# Tuning a minibinder against a BlaI/MecI/CopY family regulator

The target, a Lachnospiraceae BlaI/MecI/CopY family transcriptional regulator (possibly one domain of it): MNRKTLSPRQLQVMEILWEAKEGMTASAIVKSSPDLQINTVQASLRSLVAKKYVQVGDIVYSGTVLSRSYIPLVSREEYLEMSCRQLSRLSGPSLVFANFIQAEKNEALLDELEEMIQQRKKELKEGE

The starting design, an 85-residue minibinder: SYSAVFAGFSPEQAAKIVTALADFLFNGAEGFSDEEAEDLASILLGAFNDYLGDHEQAGEDPELVNELFAIAFRLQERYERRFLQ

Structure prediction before any mutation:
């Protein structure tokens, strides 16, 4: 089936799980990489489970606390094959943004977006 | 990189924008199929999580980062309820 693409940090978590000989807890994943902290790992694992790249495995000890382990459902080879078949589905980011702006009713949010756009435009002119 | 989508925004601004975009996508995004809305929502939430991950790794304002991850987890729950149920 068609699985969603992974963000860079989601892929980083998958690479850790693919190198492991057995399932890993979120705590173990954090300890294996200085670039990852607990909230990031937990958010990545939640998304990976939802995308069916990962399943919850056995309950194991993490130190003295019982924790869920996580197991890859998709091999590295399977992921590479899927990513090679990936196609662009959108005509462009401007269409997505235009539809969002047309539908958004929060004037304060729209004002903030406009300010950010104007600041970025100033930066581009000054970069000349 | 996914986190570069929010370059120039504060974490609070990013959370507001992501929440508004997610609400649009979750509520029958006019002009998009459910499949397109799901794909876009998946990318959006991944970008937000990666952006918050950069701030978490840097150790910047951990109390705020924890609050914004709570928002991210609630958005992920809504995504799953909307598209995977």
């Amino acid at each position: 089936m068609n699985r969603k693409t992974l963000s860079p940090r989601q892929l980083q978590v998958m690479e850790i799980l693919w190198e492991a000989k057995e399932g890993m807890t979120a705590s173990a994943i954090v300890k294996s990489s200085p670039d990852l902290q607990i909230n990031t790992v937990q958010a990545s694992l939640r998304s990976l489970v939802a995308k069916k790249y990962v399943q919850v495995g056995d309950i194991v000890y993490s130190g003295t606390v019982l924790s869920r382990s996580y197991i890859p459902l998709v091999s590295r080879e399977e992921y590479l094959e899927m990513s090679c078949r990936q196609l662009s589905r959108l005509s462009g980011p401007s269409l997505v943004f235009a539809n969002f702006i047309q539908a958004e009713k929060n004037e304060a949010l729209l004002d903030e977006l406009e300010e950010m756009i104007q600041q970025r435009k100033k930066e581009l002119k000054e970069g000349e | 990189s996914y986190s570069a989508v929010f370059a120039g925004f504060s974490p609070e601004q990013a959370a507001k924008i992501v929440t508004a975009l997610a609400d649009f996508l979750f509520n029958g995004a006019e002009g998009f199929s459910d499949e397109e809305a799901e794909d876009l929502a998946s990318i959006l939430l991944g970008a937000f999580n990666d952006y918050l991950g950069d701030h978490e790794q840097a150790g910047e304002d951990p109390e705020l980062v924890n609050e914004l991850f709570a928002i991210a987890f609630r958005l992920q729950e809504r995504y799953e309820r909307r598209f995977l149920q």

The site covers the target's N-terminal stretch from Lys4 to Gln10, its loop from Pro34 to Gln37, and the helix from Ile38 to Lys51. It is largely polar, with several basic side chains, and the binder meets it mainly through helices 3 and 4. At the start, binder helix 2 also lies against a more hydrophobic target region around Phe100 and Met116.

Nothing here comes from an assay: the structures and all effects on binding are computed. Each step is compared with the baseline, meaning the best design so far.

## 1. S33G and E56W

The S33G, E56W variant is predicted to bind far more weakly than the baseline, with no reliable pose. Binder Ser33, in a loop, has no consistent target contact. Glu56, on helix 3, hydrogen bonds to the backbone and side chains of target Asn39 and Thr40. Tryptophan cannot accept those bonds, making it the likelier cause.

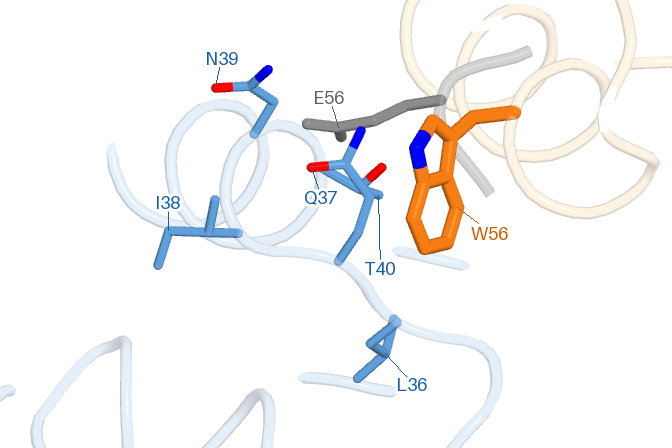
Close-up of E56W near target Gln37, Asn39 and Thr40, with the old side chain gray, the new one orange and target residues blue. Throughout, dashed lines are the polar contacts of just the one model drawn; the text counts only contacts that most of the models share.

## 2. Y2A, E36I and E77Y

If Y2A, E36I and E77Y are tested together, they should come out far behind the baseline. Binder Tyr2, on helix 1, rests against target Ser7 and Pro8, while Glu36 makes no lasting contact and Glu77 only grazes target Arg46. Losing the ring or the two negative charges could matter, but the variant docks too uncertainly to tell.

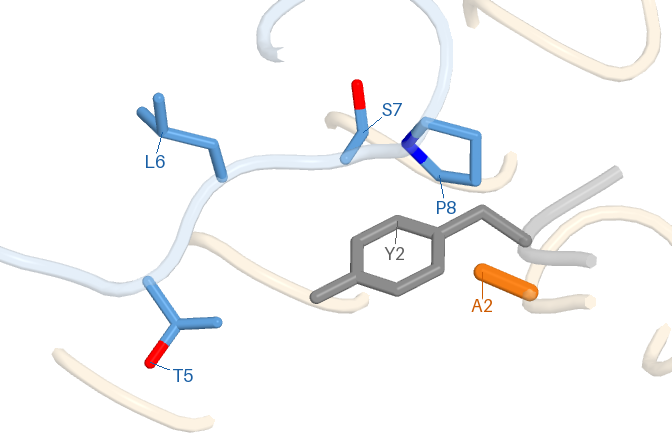
Y2A beside target Ser7 and Pro8.

## 3. A20K, D54Y and F69N

Once A20K, D54Y and F69N are made, the predicted interaction is badly undermined and no dependable pose remains. Each could contribute. Lysine puts a charge where binder Ala20 meets target Phe100, and tyrosine cannot keep Asp54's salt bridge to target Arg9. On helix 4, asparagine replaces the ring covering target Asn39, Thr40 and Ala43.

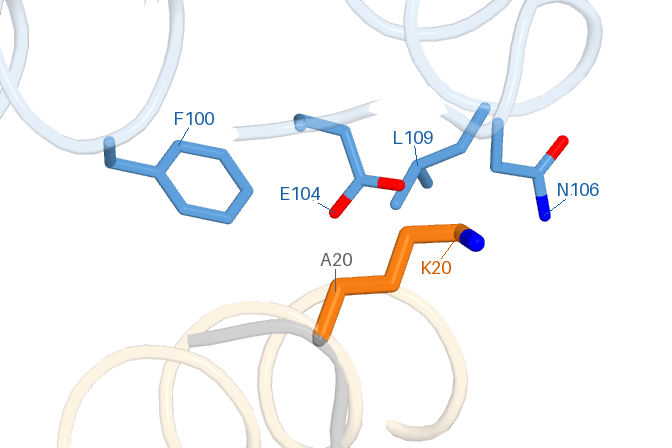
A20K laid onto the earlier design's pose, near target Phe100, Glu104 and Leu109.

## 4. L40I and S42T

With L40I and S42T in place, predicted binding falls sharply, and the binder cannot be placed reliably. On binder helix 3, Leu40 touches target Val96 and Ser42 hydrogen bonds to target Lys51. Both replacements branch at the beta carbon, which can strain a helix or crowd its neighbours.

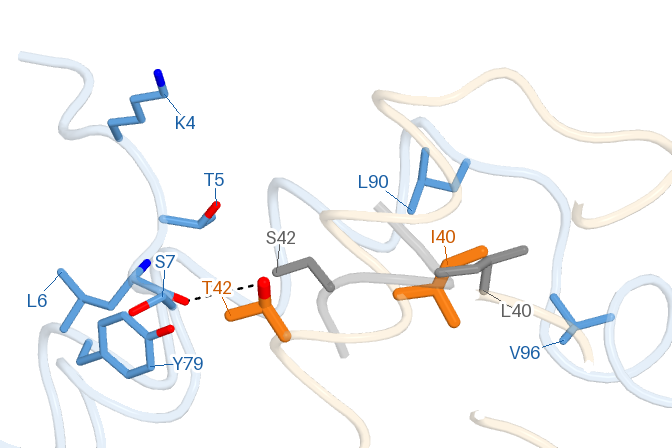
S42T and L40I with target Lys4, Leu90 and Val96.

## 5. Y2R, E35D and D50E

Predicted affinity after Y2R, E35D and D50E is greatly reduced, leaving no credible pose. Binder Tyr2 becomes a cation near a basic site, and Glu35 only skims target Arg89. Asp50, on helix 3, hydrogen bonds to target Ser7 and the Arg9 backbone. Glutamate keeps the charge but may overshoot those partners.

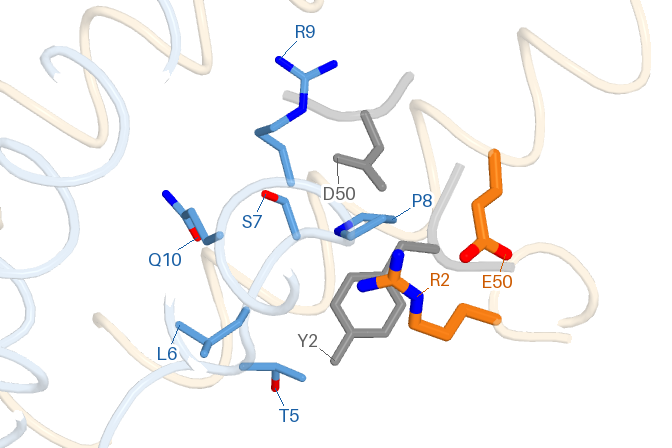
Y2R and D50E around target Ser7, Pro8 and Arg9.

## 6. Y2L

The modelled interaction of the Y2L variant gains strength over the baseline. Binder Tyr2 lay against target Ser7 and Pro8, whereas Leu2 holds no consistent contact in this model, so the contacts don't explain the gain. Y2L is carried forward.

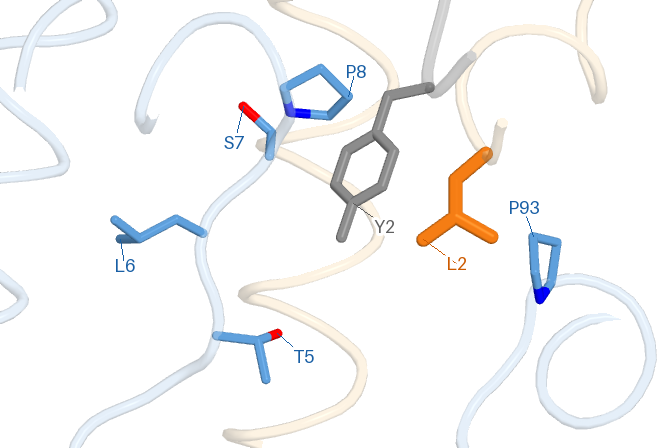
Y2L next to target Ser7 and Pro8.

## 7. S42Q

If S42Q is tested, it is expected to land far behind the baseline. This change alone leaves the pose unresolved. Binder Ser42 hydrogen bonds to target Lys51, and glutamine could in principle do the same. Since threonine also featured in a large drop, the position may have room only for a very small side chain.

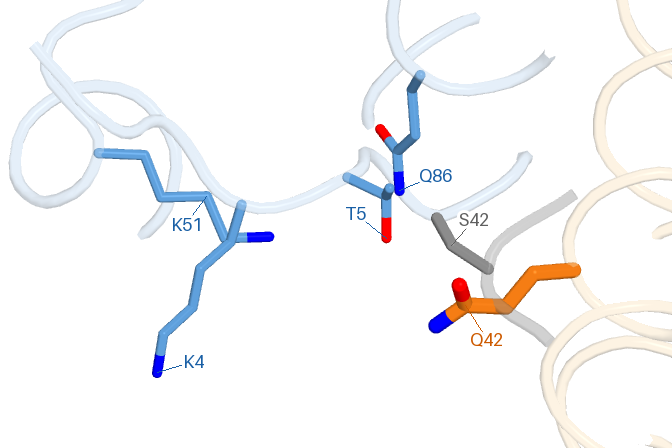
S42Q with target Lys4, Thr5 and Lys51.

## 8. I43E and G46D

Once I43E and G46D are made, the predicted interaction is strengthened. Binder Gly46, on helix 3, only brushed target Ser7 and Gln10. Asp46 sits against Ser7, hydrogen bonds to target Gln10 and Ser47, and forms a salt bridge with target Lys51. Position 43 stays marginal, shifting from target Thr5 to Leu90.

A carboxylate filling a polar gap probably explains the gain, though neither change is tried alone. It comes despite binder Gln57 losing its hydrogen bond to target Asp35. Both changes join the baseline.

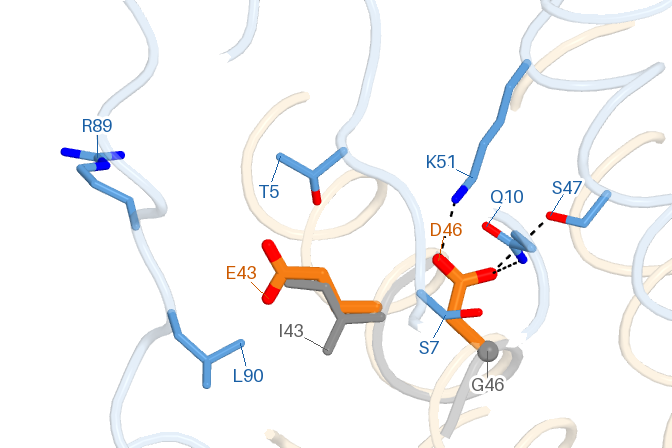
G46D and I43E among target Ser7, Gln10, Ser47, Lys51 and Leu90.

## 9. Q13G, D50T and E80L

With Q13G, D50T and E80L in place, computed binding falls steeply and the docking becomes unreliable. Glycine removes binder Gln13's contact with target Met116. Threonine takes away the carboxylate that holds target Ser7 and Arg9, and leucine cannot form Glu80's salt bridge to target Arg46. Losing two acids opposite arginines is a plausible cause.

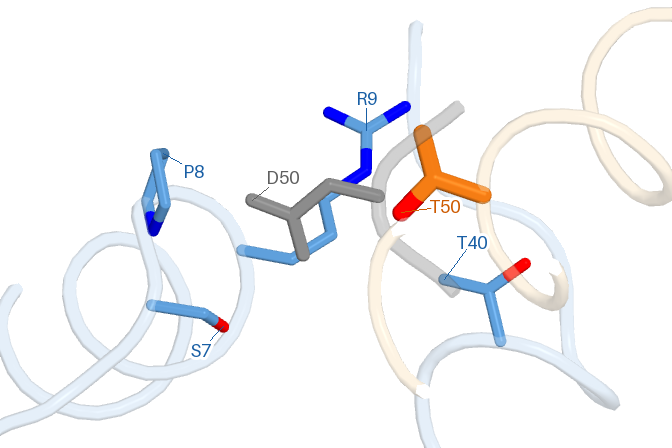
D50T beside target Ser7, Arg9 and Thr40.

## 10. L40I

Predicted affinity after L40I alone is essentially unchanged. Binder Ile40 keeps the hydrophobic contact with target Val96 and adds Leu90, while binder Phe9 leaves target Arg120. This points toward S42T as the problem in step 4, although the background has since changed. The baseline keeps Leu40.

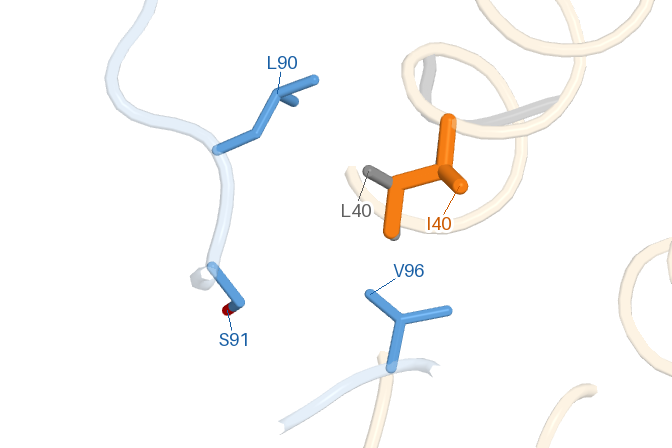
L40I with target Leu90, Ser91 and Val96.

## 11. A4E

The A4E variant is predicted to keep about the strength of the baseline. Neither residue at this binder helix 1 position engages the target, so the extra charge has no apparent partner. The change is not kept.

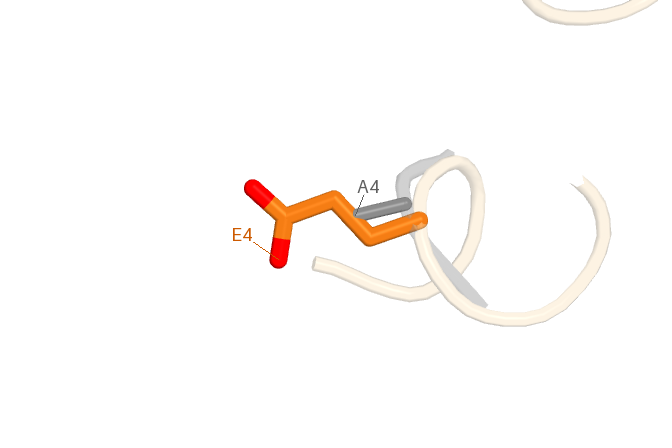
A4E, with no target residue close enough to draw.

## 12. F32G, Q57R and F69L

If F32G, Q57R and F69L are tested, they should finish far behind the baseline, which alone has a convincing modelled pose. Glycine removes the binder loop's contact with target Asn99. Gln57 hydrogen bonds to the target's Pro34 backbone and touches Asp35, and arginine there could be repelled by nearby target Arg9. Leucine offers less flat surface than binder Phe69. The effects cannot be separated.

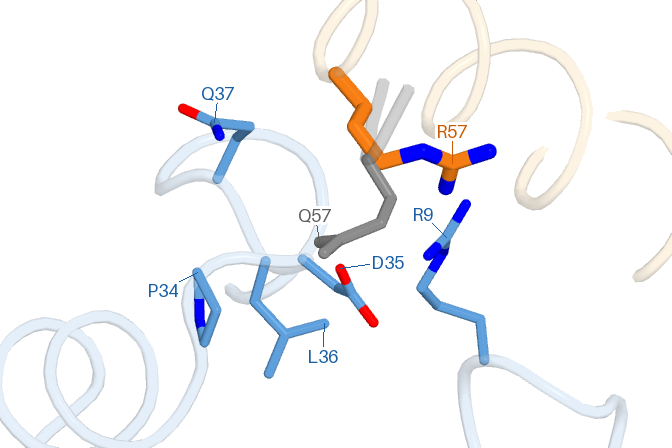
Q57R near target Arg9, Pro34, Asp35 and Gln37.

## 13. F73D

Once F73D is made, the predicted interaction is roughly preserved. Binder Phe73, on helix 4, lies against target Gln42 and Ala43, whereas Asp73 forms a salt bridge with target Arg46. The charge pair seems to offset the lost ring contact. The baseline retains Phe73.

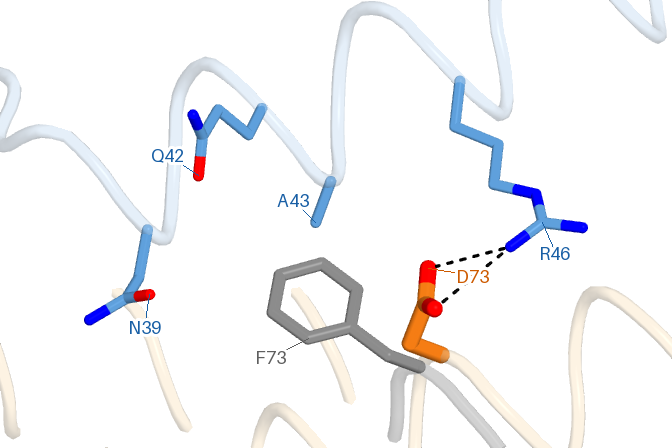
F73D with target Gln42, Ala43 and Arg46.

## 14. F32Y, D39P and F69L

With F32Y, D39P and F69L in place, predicted binding drops heavily, and no trustworthy pose emerges. Tyrosine adds only a hydroxyl near target Asn99. Proline, however, removes binder Asp39's salt bridge to target Lys4 and probably distorts helix 3. That makes the share due to losing the Phe69 ring hard to judge.

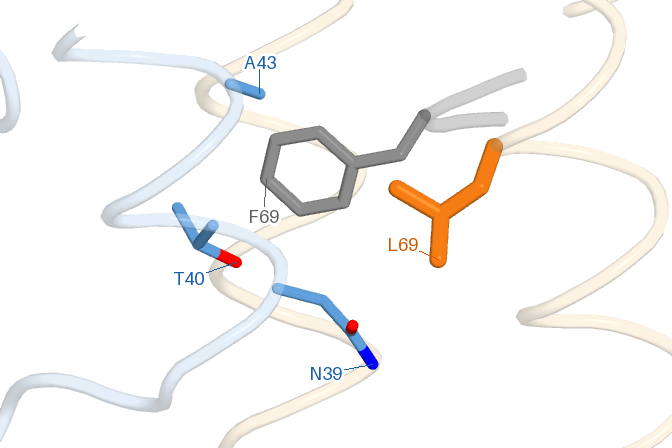
F69L facing target Asn39, Thr40 and Ala43.

## 15. F9R and F69V

Computed affinity after F9R and F69V is greatly reduced, though the variant still docks. Binder Phe9 lay against target Arg120, while its arginine replacement only skims target Met116 and Ile117. Binder Val69 reaches target Asn39 but no longer Thr40 or Ala43. Binder Asp50 also loses its hydrogen bonds to target Ser7 and Arg9, suggesting that the disturbance spreads across the site.

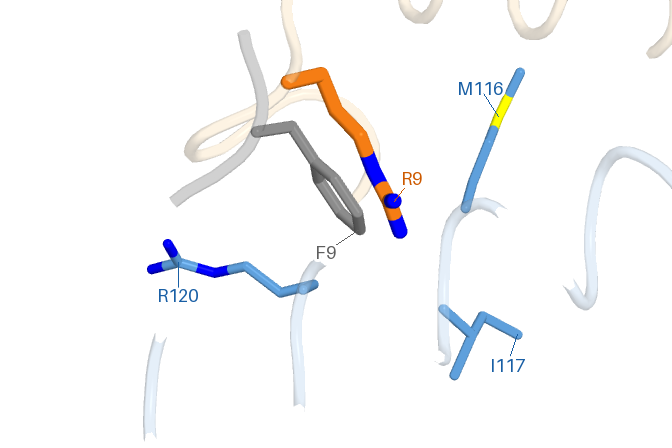
F9R near target Met116, Ile117 and Arg120.

## 16. L21R, N49T and R81E

The L21R, N49T, R81E variant is predicted to gain strength over the baseline. Binder Arg21 gives up leucine's contact with target Phe100, and binder Phe9, Lys16 and Ile17 also lose contacts with the target's C-terminal region. Binder Thr49 touches target Ala43 as asparagine did, and position 81 stays off the interface.

The contacts offer no clear reason for the gain, but they suggest that the C-terminal patch is dispensable. All three changes are carried forward.

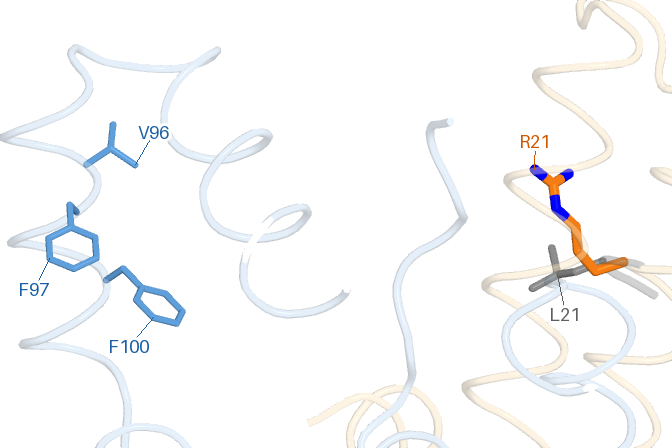
L21R beside target Val96, Phe97 and Phe100.

## 17. G53M, E56R and E77D

If G53M, E56R and E77D are tested, the prediction puts them far behind the baseline, without a settled pose. Methionine may crowd the spot where binder Gly53 approaches target Arg9 and Thr40. Arginine turns binder Glu56, a hydrogen bond acceptor for target Asn39 and Thr40, into a donor. E77D looks milder, shortening a side chain that only grazes target Arg46.

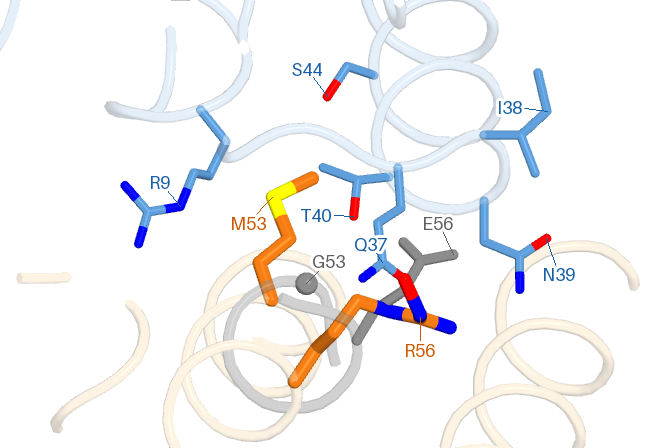
E56R and G53M with target Arg9, Gln37, Asn39 and Thr40.

## 18. E56Y

Once E56Y is made, the modelled interaction is weakened. Binder Tyr56 still touches target Gln37 but loses the hydrogen bonds to Asn39 and Thr40, and neighbouring Gln57 shifts its bonding to the target's Asp35 backbone. This isolates position 56. Glutamate probably suits it because a carboxylate can accept bonds from exposed backbone NH groups at the start of the target helix, which also fits the tryptophan and arginine results.

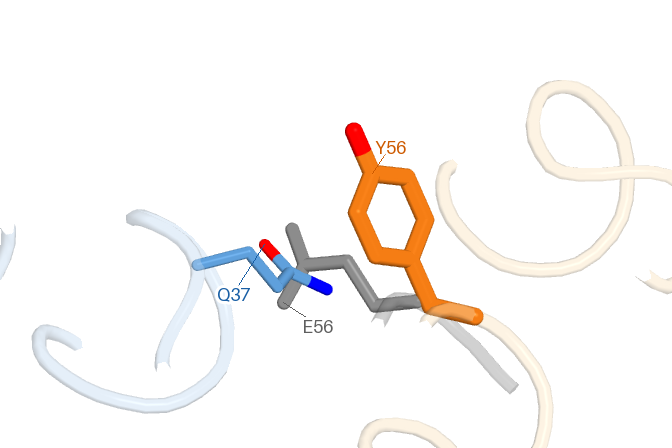
E56Y near target Gln37, with the old binder laid onto the new pose.

## 19. D46H, Q76E and L84R

With D46H, Q76E and L84R in place, predicted binding falls a long way and the pose becomes uncertain. Histidine cannot keep binder Asp46's salt bridge to target Lys51. Glutamate lacks the amide with which binder Gln76 donates a hydrogen bond to the target's Ala43 backbone. Arginine puts a positive charge where binder Leu84 meets target Ala50. Any of these could be responsible.

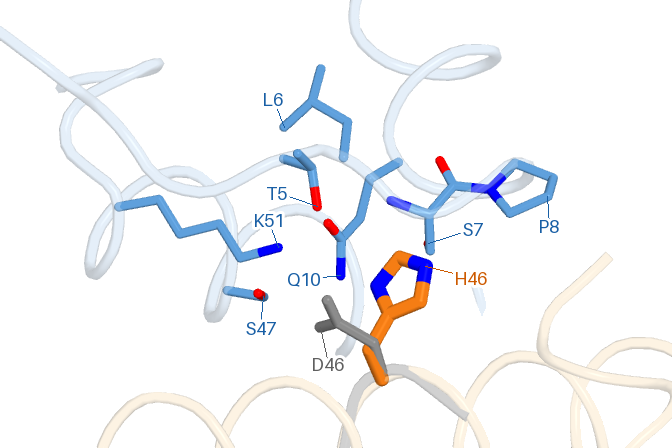
D46H laid onto the earlier design's pose, with target Ser7, Gln10, Ser47 and Lys51.

## What this target wants from a binder

The best design comes from step 16 and carries Y2L, L21R, I43E, G46D, N49T and R81E. It has a confidently modelled interface and is predicted to bind far better than the start.

Its sequence: SLSAVFAGFSPEQAAKIVTARADFLFNGAEGFSDEEAEDLASELLDAFTDYLGDHEQAGEDPELVNELFAIAFRLQERYEERFLQ

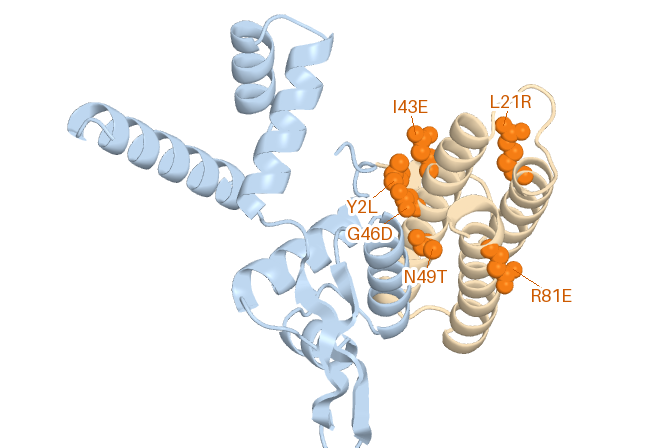
The final complex, with the target pale blue, the binder pale orange and side chains that differ from the start as orange spheres.

The predictions favor an acidic helix 3. Binder Glu38 and Asp39 pair with target Lys4, Asp46 links target Gln10, Ser47 and Lys51, and Asp50 and Asp54 hold the target's Ser7 to Arg9 stretch. Binder Glu56, the acid with the most direct evidence, caps the target helix at Asn39 and Thr40.

On helix 4, they favor keeping Phe69 over target Asn39, Thr40 and Ala43, although it is never changed alone. Binder Gln76 and Glu80 engage target Ala43 and Arg46, and Leu84 covers target Ala50. Position 73 accepts phenylalanine or aspartate, and position 40 leucine or isoleucine. Position 2 prefers leucine to tyrosine, and in the final model Leu2 does reach target Ser7 and Pro8.

The models argue against enlarging binder Ser42, replacing Glu56 with an aromatic and, less directly, stripping acids from the contact face. Hydrophobic contact with the target's C-terminal region appears optional, since the final interface does without it.